The target is a DUF5397 family protein from Acidithiobacillus, possibly a single domain of it.

Target sequence: MPPLLENVLYNHEIRRVPMQPHIAGFPHPELIGTFRQFGPFGIPYQILKEGHDTVKGWTVEIEVPQTGERLEYPLKDALDDPEAR

Starting antibody Fv: VH: EVQLVESGGGLVQPGGSLRLSCVASGLTYNQNAMSWVRQAPGKGLEWVSAISYNGAYIYYSDSVKGRFTISRDSSMNTLYLQMDSLRVEDTAVYFCARHELVLPKPRASPSIFLAYWGQGTLVTVSS VL: QSVVTQPPSVSAAPGQKVTISCSGGSFDFRKYGVSWYQQLPGTAPKLLIYDNDKRASGIPDRFSGSKSGTSATLDITGLQTGDEADYYCGTLDSKRSEVVFGGGTKLTVL

A model of the two together, with the target as the first chain:
Amino acid sequence: MPPLLENVLYNHEIRRVPMQPHIAGFPHPELIGTFRQFGPFGIPYQILKEGHDTVKGWTVEIEVPQTGERLEYPLKDALDDPEAR
Amino acid sequence: EVQLVESGGGLVQPGGSLRLSCVASGLTYNQNAMSWVRQAPGKGLEWVSAISYNGAYIYYSDSVKGRFTISRDSSMNTLYLQMDSLRVEDTAVYFCARHELVLPKPRASPSIFLAYWGQGTLVTVSS
Amino acid sequence: QSVVTQPPSVSAAPGQKVTISCSGGSFDFRKYGVSWYQQLPGTAPKLLIYDNDKRASGIPDRFSGSKSGTSATLDITGLQTGDEADYYCGTLDSKRSEVVFGGGTKLTVL
């Protein structure tokens, strides 16, 4: 069996949509749409939406306006970051 | 290629004032925070002040609060430090430095550090 | 006083290895990464290491950084007389909105 074919089958099975009930929601929906910056000396980012509830805590999806980059960012770090002004 | 050139140092009496300048060149974006860092003769590095990329956030060490004022011009290529009520303990070489930020990898914090430094300008406060 | 501690001095012979430590005491000073700076006599500081273990452009691989628990280290192997300098660790204290340096370590190459 070629490794590429096996990887495609594995990825296909992983992509199935879960049908599990949602028990807990994102703890800070008020942050969605707001702008913060990476620490006191950083550059701004926008919180676009909730990310994932991981073993290390919730994440958010952010966008960096200066670069257009989107990335997943720890919620606890977003809460510690200052508002962008 | 980033270059930072400080000027404005000199000899001044206690209670006097000086204005330091730092001209930055070679920047494709002037989108980073800037700091002043000083070093007294024979001593270590002491952070003095920082200003955010757009000037909206300004921070000072406790040792200079109320006496020093950091600013940057509207082009954001020149950094200033207005030093008032100077004391003998303010005697140091003053460096300007430019912050760099590495964007976080997924679920990680960013990295922030002082990537570029000028050669410094000497301020001597003496009677 | 600095809340980030470094040994005041280290020394070794040419060709040997030294390790310089940097520890932050009671707070997690490493949130935004640890950086290391070299200051040769009479010169400005120069960035050696950023983000704990990444070398700045032009820095040879005999300089390496790491972090473990509550401390960070700078390792310098193959010591040369030109490595005699003061070495500083630095980080960002986001809660106090400050850049923090260690007290510095003077390296002597005997």

The site spans target strands and loops from Gln37 to Pro44, around Val64 to Tyr73, and near the C-terminus. Numbering is sequential along each chain, so it may differ from standard antibody numbering.

All structures and outcomes here are computed predictions, not measurements. Each step mutates the template, the best design so far, and mutations carry forward only where stated.

## Step 1: heavy 50

Q: Heavy Ala50 lies against target Phe41. Is glutamine in its place beneficial, detrimental or neutral?

A: Strongly detrimental, in the prediction. The binder's placement becomes uncertain, but the longer, polar side chain probably crowds Phe41.

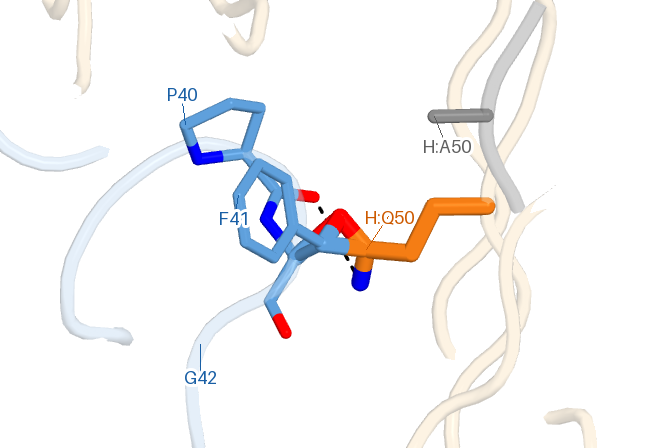
Glutamine (orange) in place of heavy Ala50 (gray), near target Pro40, Phe41 and Gly42 (blue). Dashes in these pictures mark polar contacts in a single prediction; some don't hold up in repeat predictions, and the text doesn't count them.

## Step 2: heavy 57, 103 and 104

Q: Heavy Tyr57 touches target Gln37, Pro82, Glu83 and Arg85; Leu103 touches Phe38, Val64 and Glu69; Pro104 touches Phe38, Leu71 and Tyr73. Are glutamate, lysine and tryptophan in their respective places positive, negative or null for predicted affinity?

A: Negative, most likely. No reliable structure emerges, and no single mutation can be blamed. Glutamate may repel Glu83, and lysine may suit the largely nonpolar patch poorly.

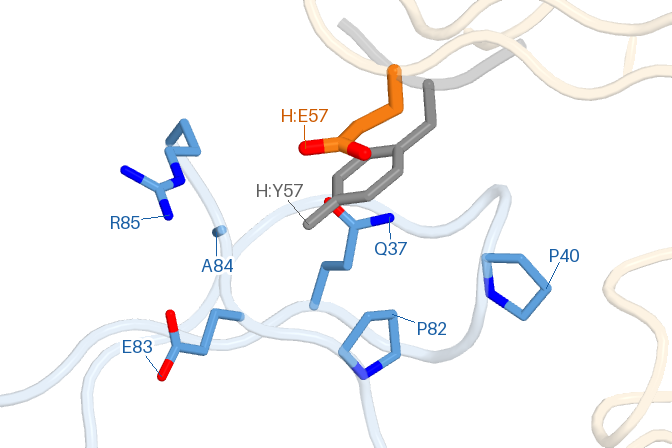
Glutamate in place of heavy Tyr57, near target Gln37, Pro82, Glu83 and Arg85.

## Step 3: heavy 107

Q: Heavy Arg107 grazes target Thr54, Thr59, Glu72 and Pro74. With serine in its place, how does the binder compare with the template?

A: It is predicted to bind comparably. Ser107 makes a backbone hydrogen bond with Glu72, while contacts with Pro82 and Val64 lapse elsewhere. The arginine seems dispensable.

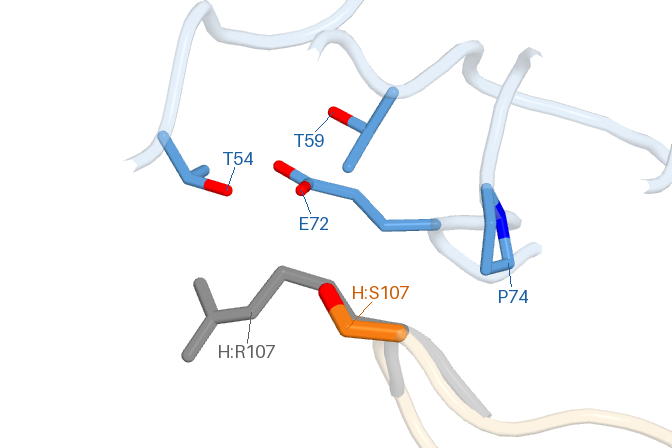
Serine in place of heavy Arg107, near target Thr59 and Glu72.

## Step 4: heavy 107

Q: Does tryptophan in place of the same loosely engaged heavy Arg107 compromise binding?

A: No, it is predicted to match the template. The ring rests on target Thr54, Lys56 and Thr59, but this peripheral position appears indifferent to size.

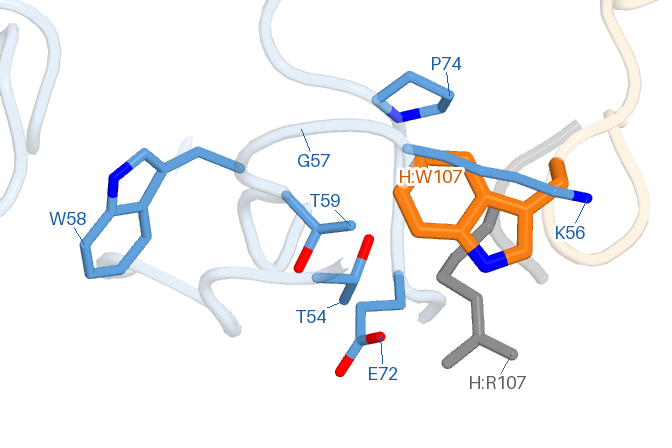
Tryptophan in place of heavy Arg107, near target Thr54, Lys56 and Thr59.

## Step 5: heavy 101 and 103, light 98

Q: Heavy Leu101 and Leu103 share target Phe38, and light Glu98 brushes Phe41. Do phenylalanines in place of both leucines, with asparagine in place of Glu98, make a better or worse binder?

A: A worse binder, as modelled, with no dependable structure. Two rings may overfill the space around Phe38, though the three effects cannot be separated.

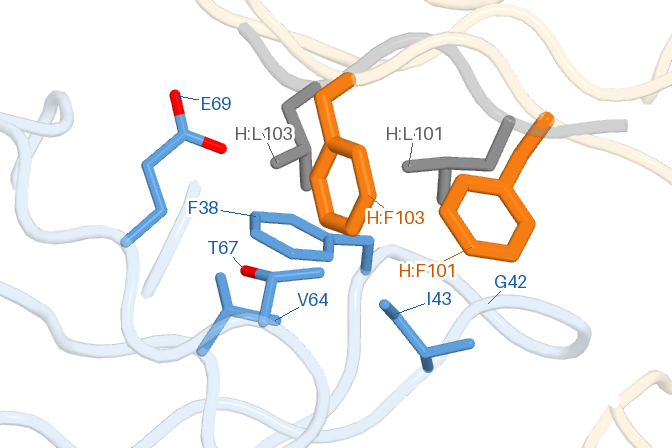
Phenylalanines in place of heavy Leu101 and Leu103, near target Phe38, Ile43 and Val64.

## Step 6: heavy 103

Q: Heavy Leu103 covers target Phe38, Val64 and Glu69. Does serine in its place make the binder stick better?

A: No, predicted binding worsens. The docking is uncertain, but small, polar serine presumably forfeits leucine's hydrophobic fit.

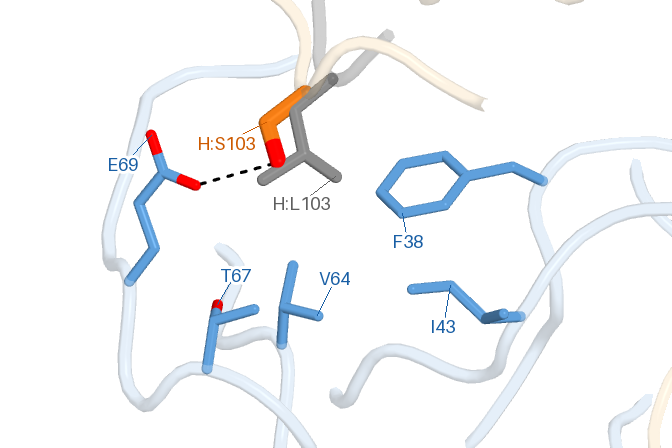
Serine in place of heavy Leu103, near target Phe38, Val64 and Glu69.

## Step 7: heavy 101

Q: Heavy Leu101 leans on target Phe38. Which label fits threonine in its place: beneficial, detrimental or neutral?

A: Beneficial, in the prediction, and it joins the template. Thr101 keeps Phe38, touches Ile43 and hydrogen-bonds to its backbone. Heavy CDR1 gains contacts with Pro44 and Gln66, while CDR2 releases Arg85. Threonine probably helps by offering both a methyl for packing and a hydroxyl for bonding.

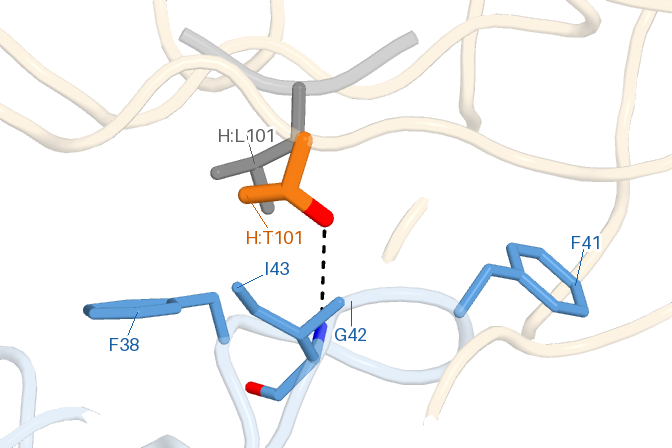
Threonine in place of heavy Leu101, near target Phe38 and Ile43.

## Step 8: heavy 99

Q: Heavy His99 contacts target Phe41. Is tryptophan in its place positive, negative or null for predicted affinity?

A: Strongly negative, most likely. Trp99 still meets Phe41, but heavy Trp47 no longer does, suggesting that the double ring disturbs a snug pocket.

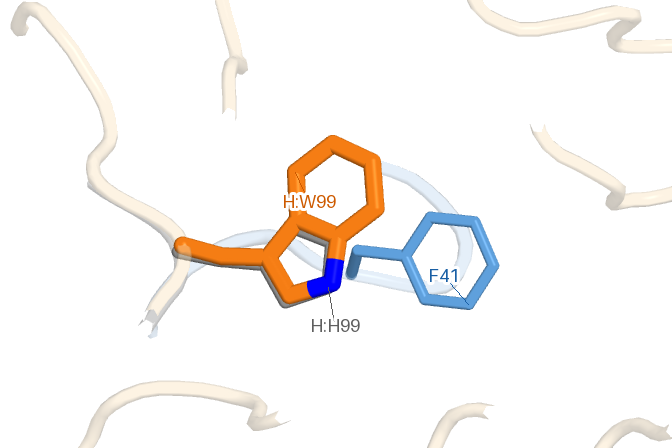
Tryptophan in place of heavy His99, near target Phe41.

## Step 9: light 32

Q: Light Tyr32 sits against target Gly39. How does the binder fare with tryptophan in its place?

A: Computed binding is comparable. Trp32 also reaches Phe38, but either aromatic ring seems sufficient.

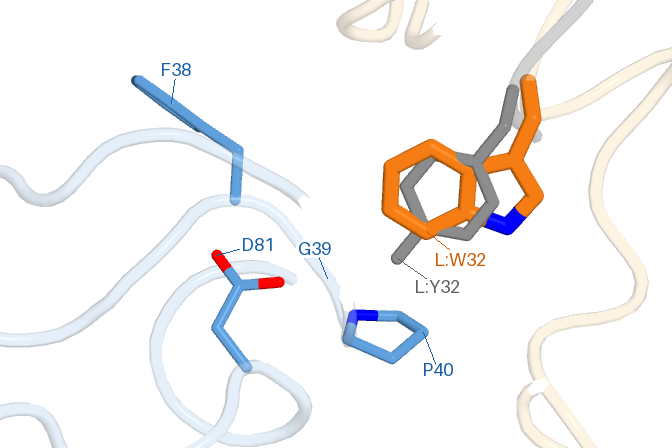
Tryptophan in place of light Tyr32, near target Phe38 and Gly39.

## Step 10: light 92

Q: Light Leu92 touches target Pro40 and Phe41. Does phenylalanine in its place compromise binding?

A: Yes, according to the prediction. Both contacts persist, but heavy Trp47 loses Phe41, heavy Ile112 loses Gly42 and light Tyr32 loses Gly39. The added bulk probably unseats this target loop.

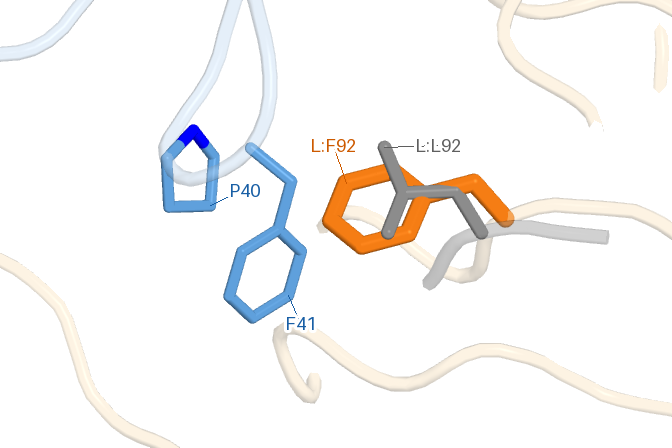
Phenylalanine in place of light Leu92, near target Pro40 and Phe41.

## Step 11: heavy 52

Q: Heavy Ser52 only just reaches target Gln37. Does asparagine in its place give a better or worse binder?

A: A better binder, as modelled, and the new template. Asn52 hydrogen-bonds to Gln37, its longer amide apparently closing the gap.

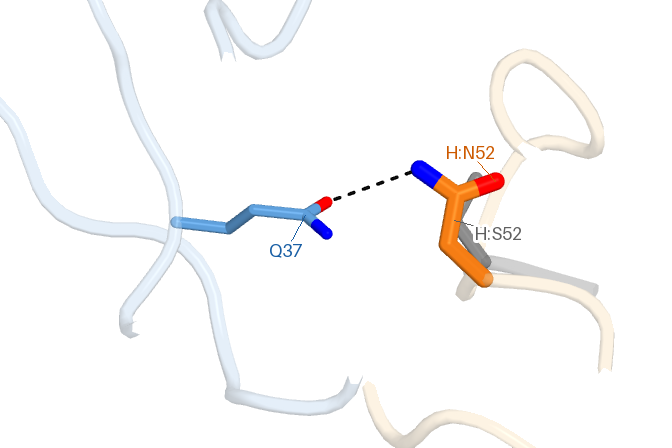
Asparagine in place of heavy Ser52, near target Gln37.

## Step 12: heavy 110

Q: Heavy Pro110 rests on target Phe38. Does serine in its place strengthen binding?

A: No, it is expected to weaken it. The contact survives, so the explanation is uncertain; serine may offer too little nonpolar surface.

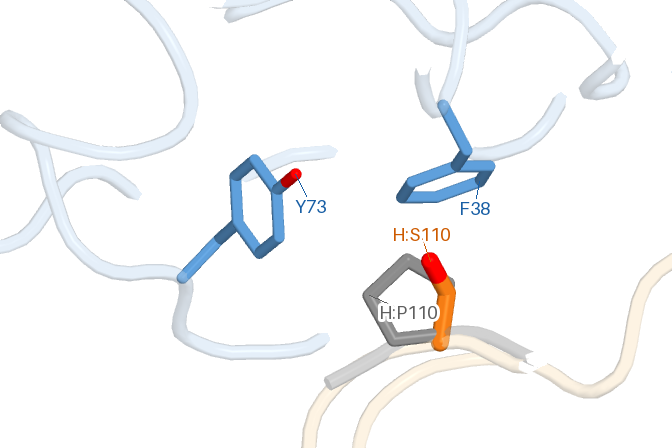
Serine in place of heavy Pro110, near target Phe38 and Tyr73.

## Step 13: light 97

Q: Light Ser97 touches target Pro40. Is alanine in its place beneficial, detrimental or neutral?

A: Neutral, in the prediction. Alanine keeps the contact, so the hydroxyl seems unnecessary.

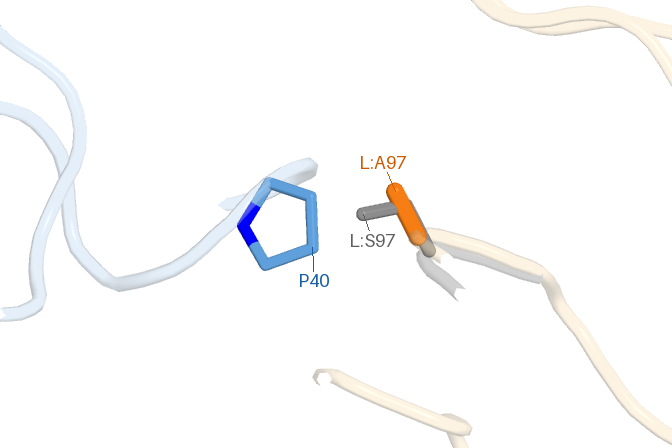
Alanine in place of light Ser97, near target Pro40.

## Step 14: heavy 52, 57 and 110

Q: Heavy Asn52 hydrogen-bonds to target Gln37, Tyr57 engages Pro82 and Glu83, and Pro110 meets Phe38. How do threonine, leucine and leucine in their respective places rate for predicted affinity?

A: Null, most likely. The hydrogen bonds to Gln37 and Glu83 vanish, while Leu57 keeps Pro82 and Leu110 keeps Phe38. New contacts elsewhere, with Gln66, Ile43 and Pro40, may compensate.

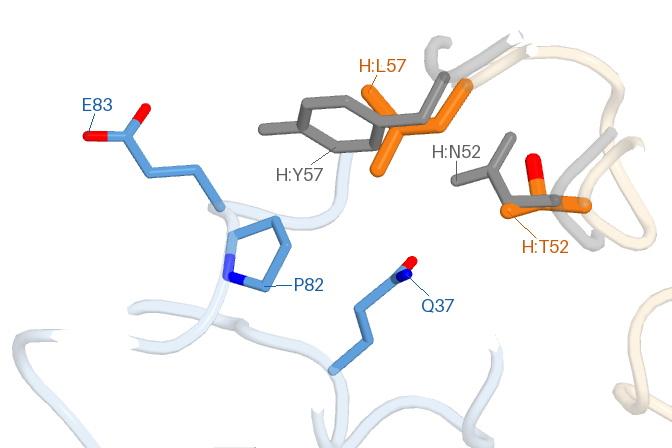
Threonine and leucine in place of heavy Asn52 and Tyr57, near target Gln37, Pro82 and Glu83.

## Step 15: heavy 31 and 99, light 98

Q: Heavy Gln31 touches target Pro44, heavy His99 contacts Phe41, and light Glu98 skims Phe41. With phenylalanines in place of Gln31 and His99, and arginine in place of Glu98, how does the binder compare?

A: It is predicted to bind better, and all three enter the template. Phe31 spreads over Ile43, Pro44, Pro65 and Gln66. Phe99 keeps Phe41, perhaps fitting where tryptophan is too large, and Arg98 stays marginal. Broader nonpolar contact may explain the gain, but no mutation is tested alone.

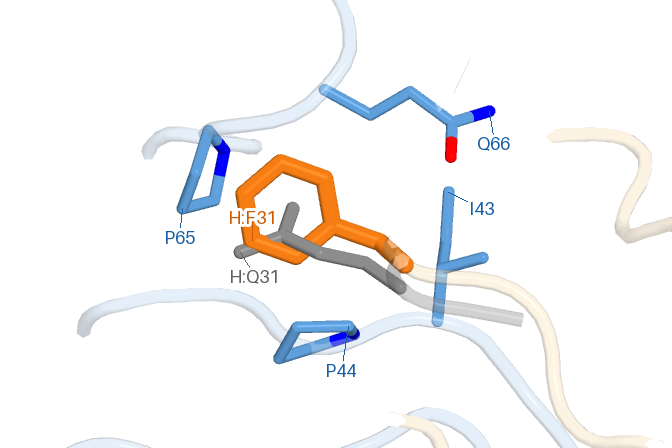
Phenylalanine in place of heavy Gln31, near target Ile43, Pro44, Pro65 and Gln66.

## Step 16: light 31

Q: Light Lys31 forms a salt bridge with target Asp80. Does tyrosine in its place compromise binding?

A: No, computed binding matches the template's. Tyr31 hydrogen-bonds to Asp77 instead, apparently an even trade.

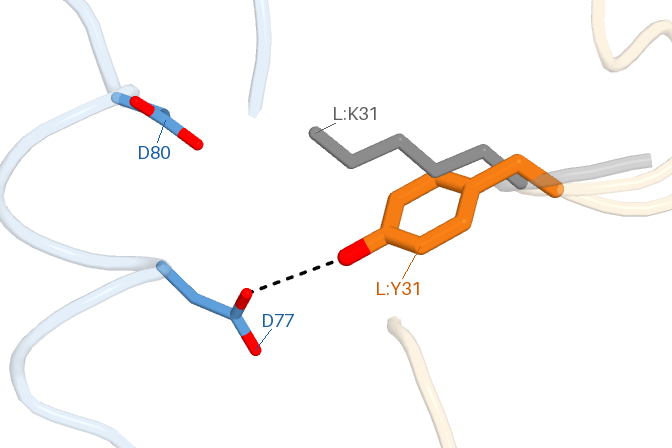
Tyrosine in place of light Lys31, near target Asp77 and Asp80.

## Step 17: heavy 57

Q: Heavy Tyr57 touches target Gln37, Pro82 and Glu83, hydrogen-bonding to the Glu83 backbone. Does arginine in its place make a better or worse binder?

A: A better binder, as modelled, and it becomes the template. Arg57 gives up Gln37 and Pro82 but keeps the hydrogen bond and adds a salt bridge with Glu83, the likely source of the gain. Heavy Ala56 also regains Arg85.

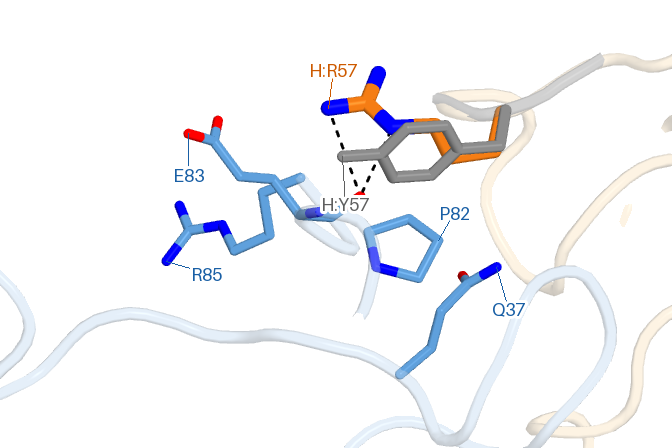
Arginine in place of heavy Tyr57, with the old binder overlaid on the new pose, near target Pro82 and Glu83.

## Step 18: heavy 32

Q: Heavy Asn32 has only glancing contact with target Ile43 and Gln66. Does leucine in its place tighten binding?

A: No, predicted binding worsens. Leucine is equally loosely engaged, and the contacts do not explain the loss.

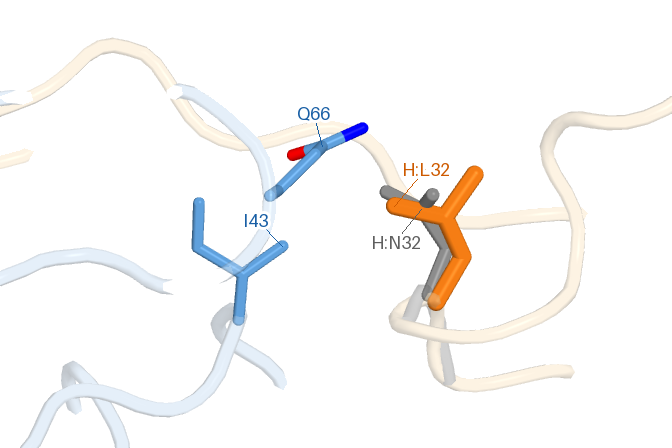
Leucine in place of heavy Asn32, near target Ile43 and Gln66.

## The best design

The step 17 design is best, predicted to bind far better than the start, with a confidently modelled interface. It carries heavy Phe31, Asn52, Arg57, Phe99 and Thr101, plus light Arg98.

Final sequence: VH: EVQLVESGGGLVQPGGSLRLSCVASGLTYNFNAMSWVRQAPGKGLEWVSAINYNGARIYYSDSVKGRFTISRDSSMNTLYLQMDSLRVEDTAVYFCARFETVLPKPRASPSIFLAYWGQGTLVTVSS VL: QSVVTQPPSVSAAPGQKVTISCSGGSFDFRKYGVSWYQQLPGTAPKLLIYDNDKRASGIPDRFSGSKSGTSATLDITGLQTGDEADYYCGTLDSKRSRVVFGGGTKLTVL

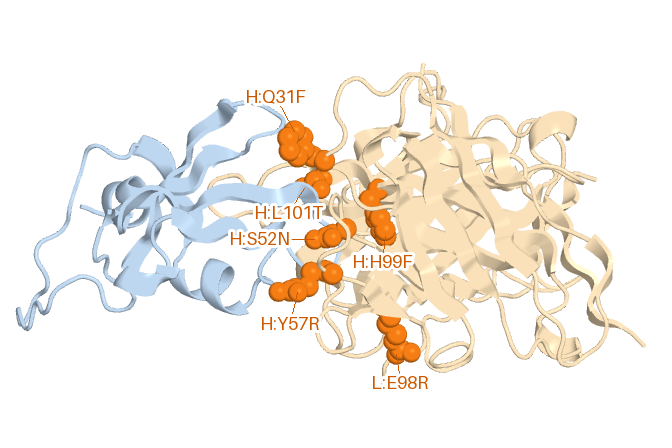
The final complex, with the target pale blue, the binder pale orange and mutated side chains as orange spheres.

## What the target wants

The predictions favor a close fit around two target rings. Phe41 sits among heavy Ala33, Trp47, Ala50 and Phe99 and light Leu92 and Val99. Phe38 is covered by heavy Thr101, Leu103, Pro104, Pro110 and Ile112, with nonpolar side chains preferred at 103 and 110.

Around this core, they favor well-placed polar partners on the heavy chain: threonine at 101 for the target's Ile43 backbone, asparagine at 52 for Gln37 and arginine at 57 for Glu83. Heavy Phe31 over target Pro44 and Pro65 looks useful, though it is tested only in combination. Heavy 107 and light 31, 32 and 97 tolerate the substitutions tried without gain.

They disfavor leucine at heavy 32, serine at heavy 103 or 110, and especially excess bulk around Phe41, as with heavy Gln50, heavy Trp99 or light Phe92.